# Side-chain swaps in a nanobody against the toxin RelE

The target was the bacterial addiction module toxin RelE.

Target sequence: MKPAIFHPAARETIRAFPTAVKRDLGKAILDLQKGHHLGMPLSRPMPEVAVGVEELRIRDEAGIYRTFYFKKSKRGILIPHACVKKTQKTPKHEVALARKRLKEMWDEEQQTHDRA

Starting nanobody, numbered sequentially along the chain: QVQLVESGGGSVQAGGSLRLSCAASGSTSSIRVMGWFRQAPGKEREGVAALFTGDGDTYYANSVKGRFTVSLDNAKNTVYLQMNSLKPEDTALYYCAASRLRYISLGPSGYYQYWGQGTQVTVSA

All structures and outcomes here came from computational prediction, and real binding may differ.

## Design 1: S109T

The first swap, S109T, replaced a serine in the binder's CDR3 loop that lay against the target's His36. Predicted affinity was higher, and this became the working design.

Thr109 made no lasting contact itself. However, the binder's Tyr103 gained a hydrogen bond to the backbone of target Asp24, while its Tyr111 bonded to target Asp31 and met Leu42. The branched threonine may have helped indirectly by shaping the loop.

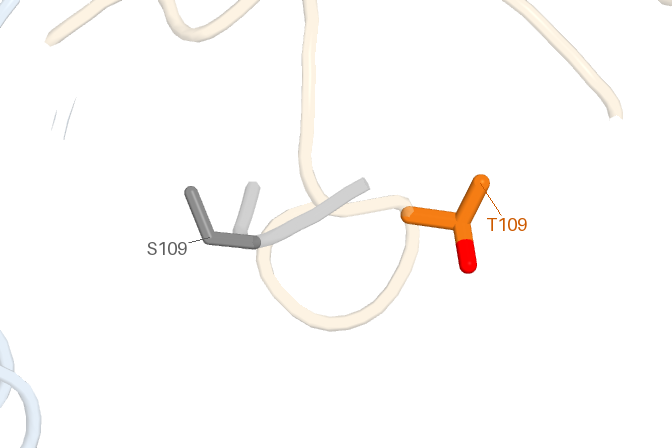
S109T with the old binder overlaid on the new pose and no target residue near enough to draw; close-ups show old side chains in gray, new ones in orange and target residues in blue. Here and below, any dashes link polar atoms that lie close in one sampled model; a bond that most other predictions lack is treated as absent in the text.

## Design 2: R102F

R102F removed a CDR3 arginine that formed a salt bridge with target Asp24, touched Ala20 and Ile58, and used its backbone to hydrogen-bond with Asp24 and Arg59. The variant was predicted to bind far more weakly.

No reliable pose emerged. Phenylalanine is rigid and uncharged, so it probably could not reproduce the arginine's flexible fit beside an acidic residue.

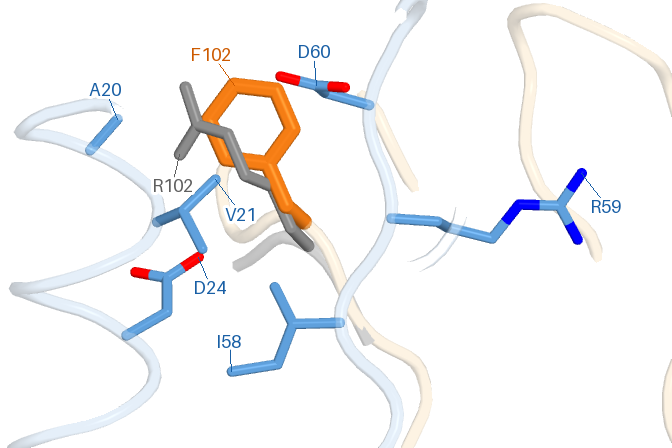
R102F near target Ala20, Asp24, Ile58 and Arg59.

## Design 3: R32K

In the binder's CDR1, R32K changed an arginine that only grazed the target's Asp60 and Glu61. The result was a poorer predicted binder.

Lys32 had no steady partner. Binder Arg102 also lost touch with target Ile58, and binder Tyr103 lost its bond to Asp24. Since the charge was preserved, arginine's reach or shape may have mattered.

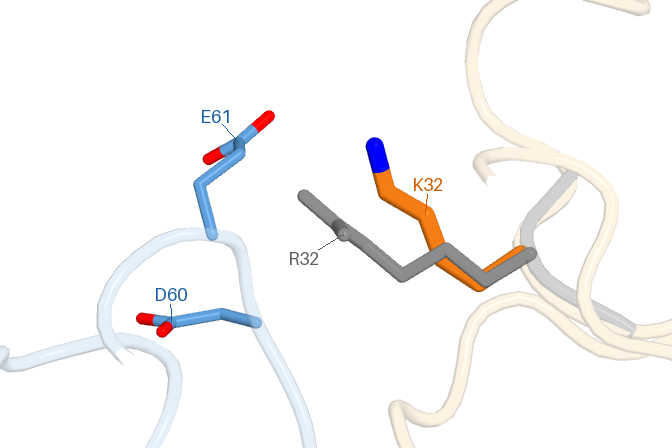
R32K beside target Asp60 and Glu61.

## Design 4: G107R

G107R put a long, charged side chain on a CDR3 glycine that had no regular target contact. Predicted affinity was essentially unchanged, and the swap was set aside.

Arg107 brushed target His37 and Leu38, and binder Gly110 gained a backbone bond to Lys27. Meanwhile, the binder's Tyr103 lost its bond to Asp24, and its Ile104 and Tyr111 lost interactions with Leu42. Gains and losses may have cancelled.

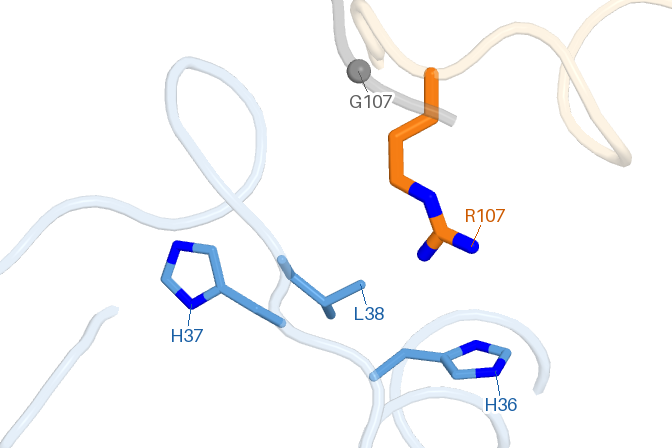
G107R with target His36, His37 and Leu38.

## Design 5: F52W and R102S

F52W enlarged a CDR2 ring that rested against target Arg59, while R102S shortened the binder arginine paired with Asp24. This design was far inferior by the score.

It could not be placed with confidence. Losing Arg102 was a plausible cause, given design 2, but the tryptophan's effect could not be separated out.

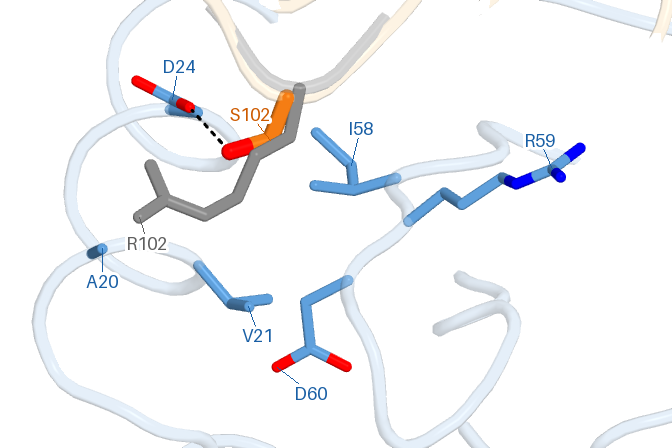
R102S amid target Ala20, Asp24, Ile58 and Arg59.

## Design 6: Y111Q

The binder's Tyr111, in CDR3, lay against target Lys27, Asp31, Leu38 and Leu42 and hydrogen-bonded to Asp31. With Y111Q, predicted affinity was much lower.

The pose became uncertain. Glutamine can form hydrogen bonds, but in this loop it apparently could not make up for the tyrosine's fit across a partly charged, partly greasy patch.

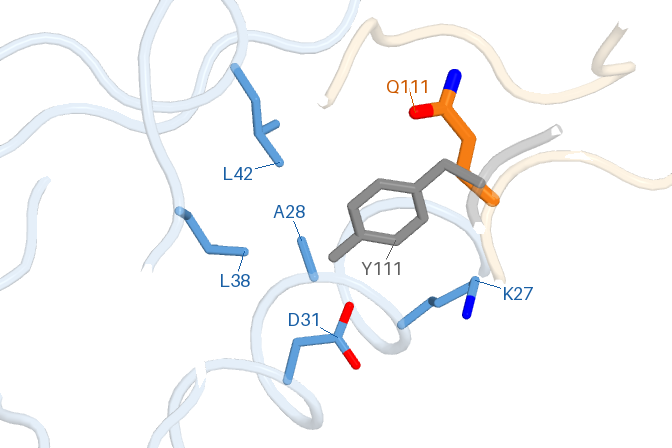
Y111Q with target Lys27, Asp31, Leu38 and Leu42.

## Design 7: Y59E and R102N

Y59E replaced a CDR2 tyrosine that touched target Pro41, and R102N replaced the binder arginine beside Asp24. Together they were predicted to bind far worse.

No dependable complex was obtained. Glutamate offers a proline little nonpolar surface, and asparagine lacks arginine's length and charge, so either could have contributed.

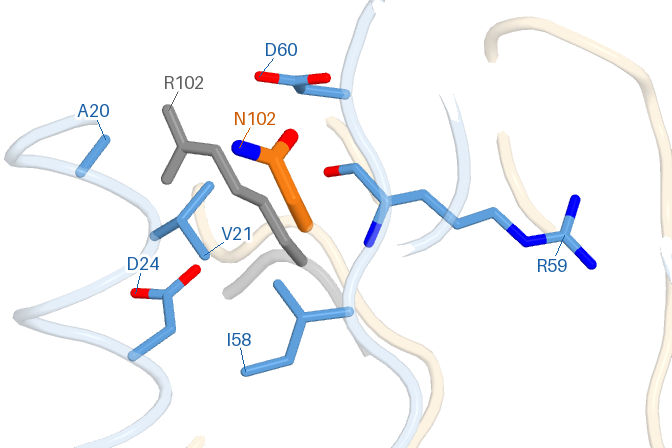
R102N near target Ala20, Asp24, Ile58 and Arg59.

## Design 8: F52S

F52S alone removed the binder's aromatic ring next to target Arg59. This made a much poorer predicted binder.

Ser52 had no consistent contact with the target. An aromatic face suits arginine's flat, positive end, and serine was probably too small to provide similar support.

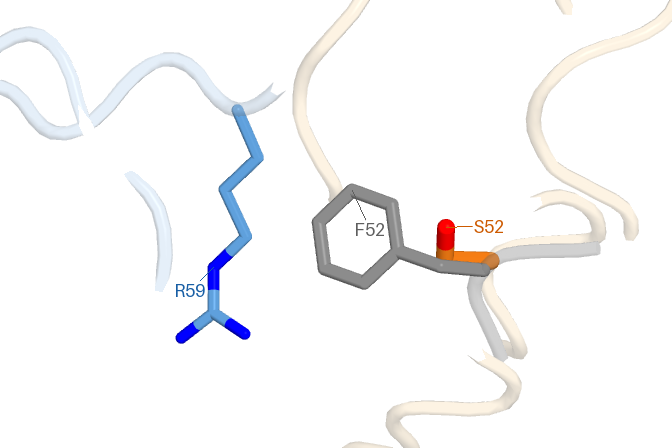
F52S beside target Arg59.

## Design 9: R102L and Y111M

R102L and Y111M placed hydrophobic side chains at the binder positions that had bonded to target Asp24 and Asp31, respectively. Predicted affinity was far lower.

There was no trustworthy pose to inspect. Neither side chain is a good partner for aspartate, though their separate effects were unknown.

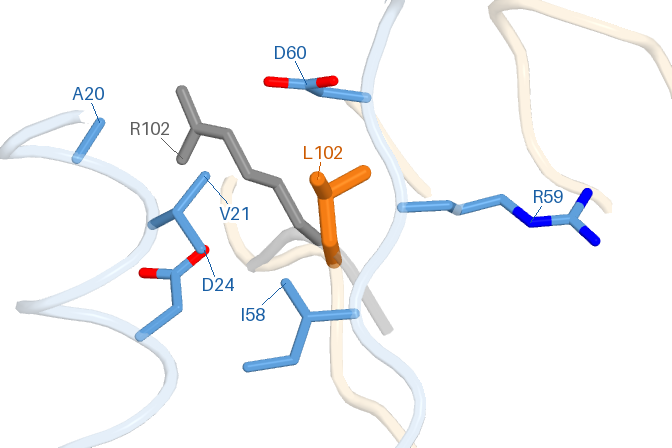
R102L overlaid on the earlier design's pose, with target Ala20, Asp24, Ile58 and Arg59.

## Design 10: D57E and L101G

D57E lengthened a CDR2 acid that formed a salt bridge with target Arg59. L101G removed a CDR3 side chain that lay against target Asp24 and Lys27. The pair was predicted to bind much more weakly.

The binder's placement was unresolved. Glycine would both remove leucine's packing and loosen the loop, making it the likelier culprit, although it was not tested alone.

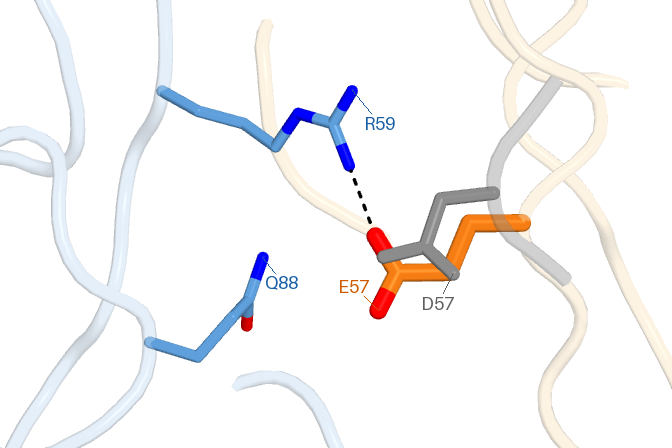
D57E with target Arg59 and Gln88.

## Design 11: Y103M and G107R

Y103M changed the binder tyrosine that touched target Asp24, Leu42 and Ile58 and bonded to the Asp24 backbone. G107R again replaced the glycine that had no steady partner. The combination was superior by the score, and both swaps entered the working design.

Met103 kept the packing without the hydrogen bond. Arg107 now settled against target His37 and Leu38, bonding to the His37 backbone. Binder Arg102 drew away from Ala20 and Ile58 and approached the like-charged target Arg23.

Only Y103M distinguished this design from design 4, so methionine helped, at least alongside Arg107. Its flexibility may have suited the hydrophobic site while letting the loop settle.

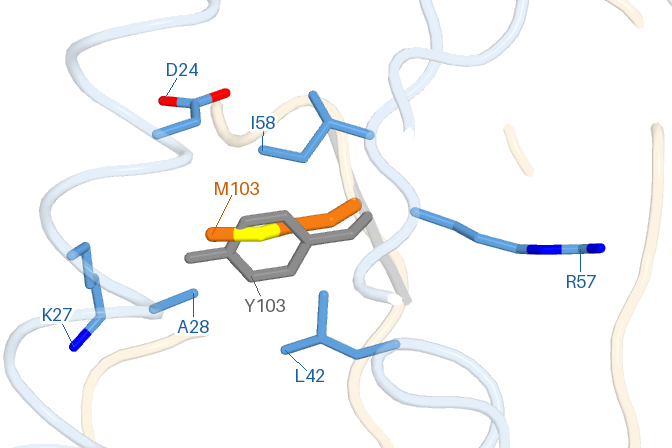
Y103M among target Asp24, Lys27, Ala28, Leu42 and Ile58.

## Design 12: L106A and R107G

L106A trimmed a CDR3 leucine that lightly touched target Met40 and Pro41, and R107G removed the binder arginine at His37 and Leu38. The variant was predicted to bind worse.

Ala106 retained the light contacts, whereas Gly107 had no steady ones. This suggested that Arg107 had become useful beside Met103, though the alanine may also have cost something.

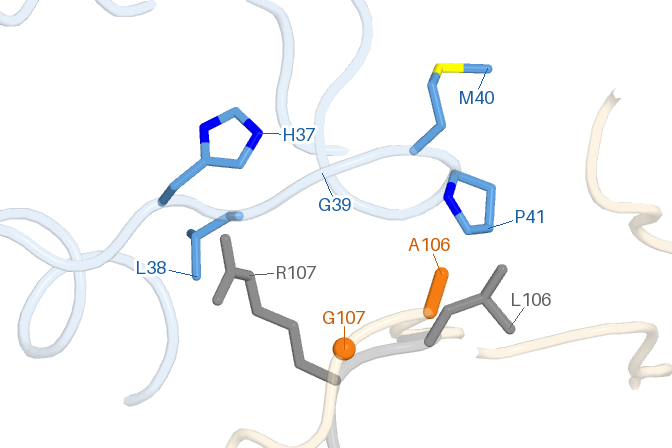
R107G and L106A along the target loop from His37 to Pro41.

## Design 13: R102D and G110D

R102D reversed the binder's charge beside target Asp24 and Arg23. G110D changed a CDR3 glycine whose backbone bonded to target Lys27. Predicted affinity was much lower.

No convincing pose was found. Asp102 might have been repelled by Asp24 despite the nearby Arg23, and Asp110 might have strained the loop.

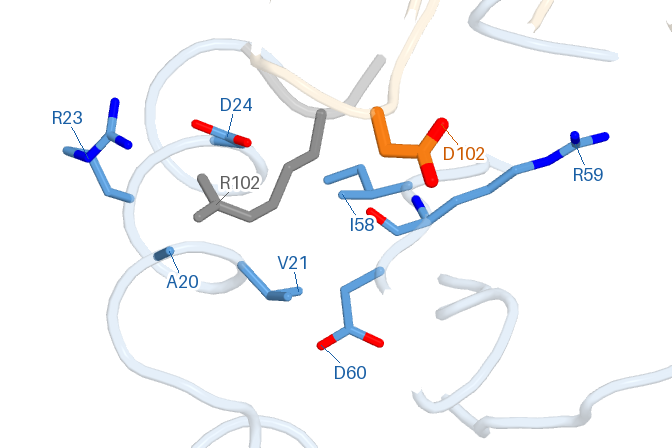
R102D near target Arg23, Asp24, Ile58 and Arg59.

## Design 14: D55G and D57S

D55G and D57S removed the CDR2 acids that formed salt bridges with target Arg59. The design was about level by the score and was not kept.

Gly55 and Ser57 only skimmed Arg59, with Ser57 also near target Gln88. Binder Arg32 lost a salt bridge to target Glu61 as well. These charge pairs seemed dispensable, perhaps because water competes well for such groups.

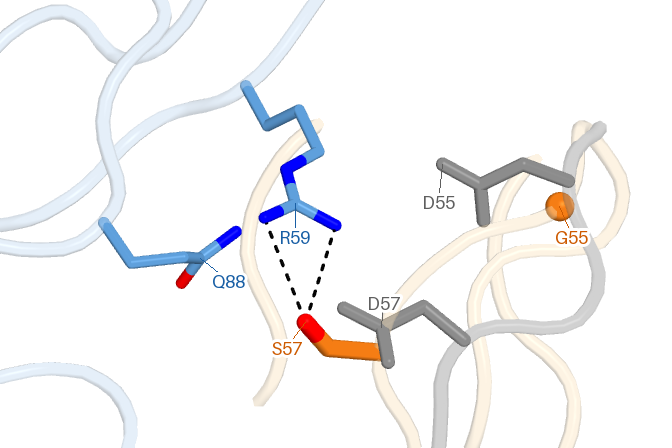
D57S and D55G with target Arg59 and Gln88.

## Design 15: F52Y and Y111N

F52Y added a hydroxyl to the binder's ring at target Arg59. Y111N shrank the binder tyrosine that touched Lys27, Asp31 and Leu42. The variant was predicted to bind about as well, and the working design stayed unchanged.

Tyr52 preserved the aromatic contact, while Asn111 traded the tyrosine's interactions for a hydrogen bond to target Lys27. A ring at 111 was therefore not always required. The contacts did not explain why asparagine was tolerated when glutamine had not been, and other residues also differed between those designs.

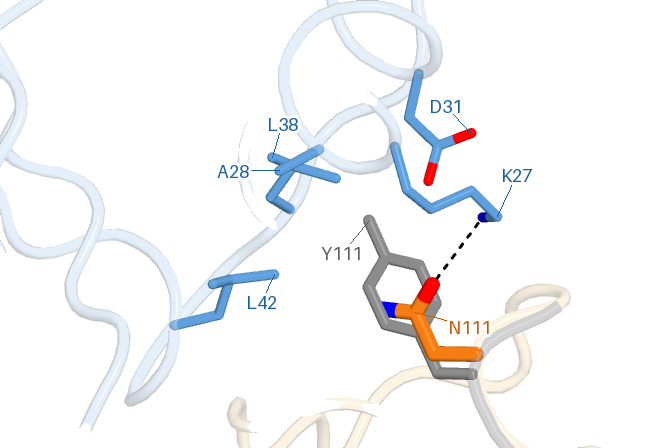
Y111N with target Lys27, Asp31, Leu38 and Leu42.

## Design 16: D57E and P108M

D57E again lengthened the binder acid paired with target Arg59, this time with P108M, at a CDR3 proline lacking any steady target contact. This design was predicted to bind far more tightly and became the working design.

Met108 nestled against target Asp31, His36 and Leu38. Glu57 still touched Arg59, but without the salt bridge. Binder Tyr59 gained a hydrogen bond to target Arg59, and binder Ser105 bonded to the Leu38 backbone and met Leu42. Methionine's added packing and freer backbone offered a plausible explanation, but neither swap was isolated.

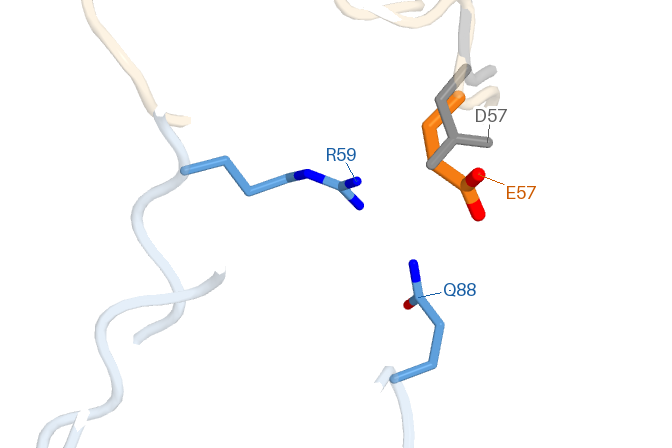
D57E beside target Arg59 and Gln88.

## Design 17: Y59D and Y111W

Y59D replaced the binder tyrosine that touched target Pro41 and bonded to Arg59. Y111W enlarged the binder's ring at Lys27, Asp31 and Leu42. The result was far inferior by the score.

Its pose was unreliable. Aspartate may have been too short to span the tyrosine's partners, or tryptophan too bulky for its site.

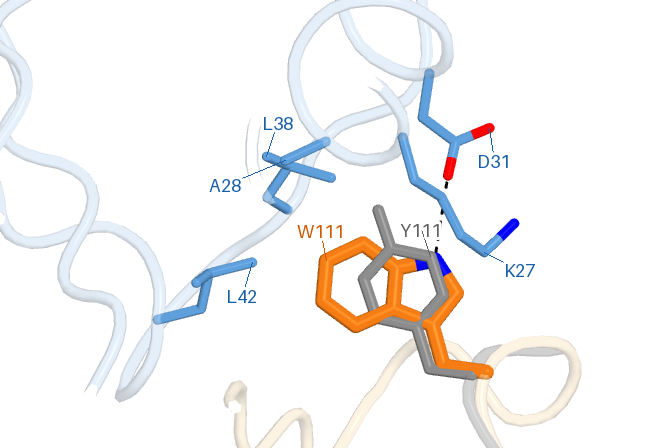
Y111W amid target Lys27, Asp31, Leu38 and Leu42.

## Design 18: G110S

G110S added a small side chain to a binder glycine that was now only marginally in contact with target Lys27. Predicted affinity hardly moved, and the swap was not adopted.

Ser110 made the same faint contact, suggesting that this position had room for serine but gained little from it.

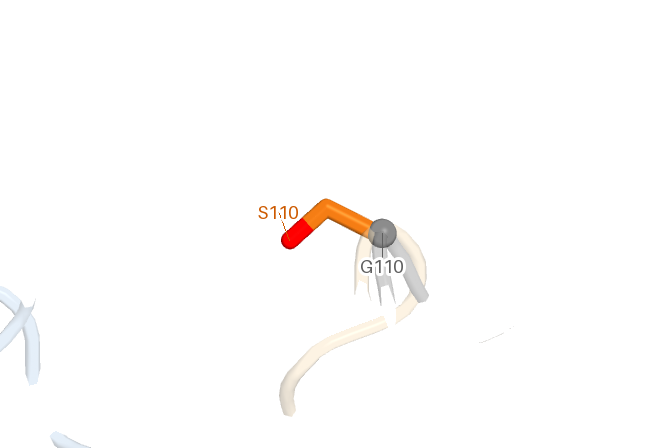
G110S, with no target residue close enough to be drawn.

## The overall best design

Design 16 was the best, carrying D57E, Y103M, G107R, P108M and S109T. It had a confidently modelled interface and was predicted to bind far better than the starting nanobody.

Its sequence was: QVQLVESGGGSVQAGGSLRLSCAASGSTSSIRVMGWFRQAPGKEREGVAALFTGDGETYYANSVKGRFTVSLDNAKNTVYLQMNSLKPEDTALYYCAASRLRMISLRMTGYYQYWGQGTQVTVSA

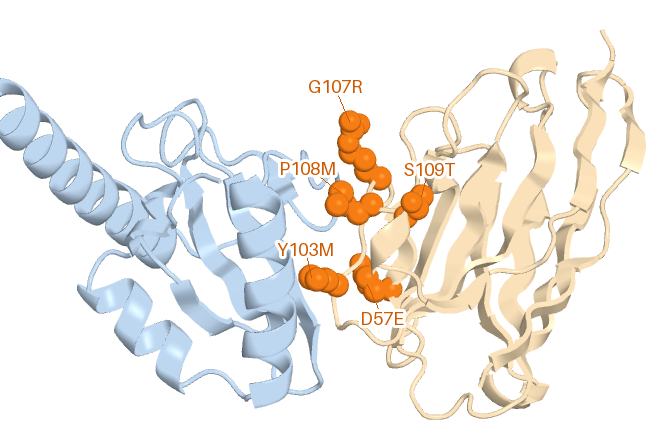
The final complex, with the target in pale blue, the binder in pale orange and side chains changed from the start as orange spheres.

## What this target wants from a binder

The predictions favored a CDR3 that fitted along the target's Asp24–Asp31 helix and His36–Leu42 loop. Binder Arg102 appeared central, as every design replacing it was predicted to bind far worse. Its backbone bonds to target Asp24 and Arg59 persisted in the best design, although its salt bridge did not.

Around it, the favored binder had leucine at 101, flexible hydrophobic methionines at 103 and 108, and arginine at 107 reaching the target's His37 backbone. Binder residues 104 to 106 hydrogen-bonded to the same target loop's backbone. Threonine at 109 and arginine at 32 were preferred despite little direct contact. Tyrosine was the safest choice at 111, with asparagine tolerated in one combination.

In CDR2, the predictions favored phenylalanine or tyrosine at 52 against target Arg59, and tyrosine at 59 spanning target Pro41 and Arg59. The acids at 55 and 57 mattered less. The clearest things to avoid were replacing Arg102, shrinking position 52 to serine and putting glutamine at 111. Glycine at 101 and acids at 59 were also suspect, though they were only tested alongside other swaps.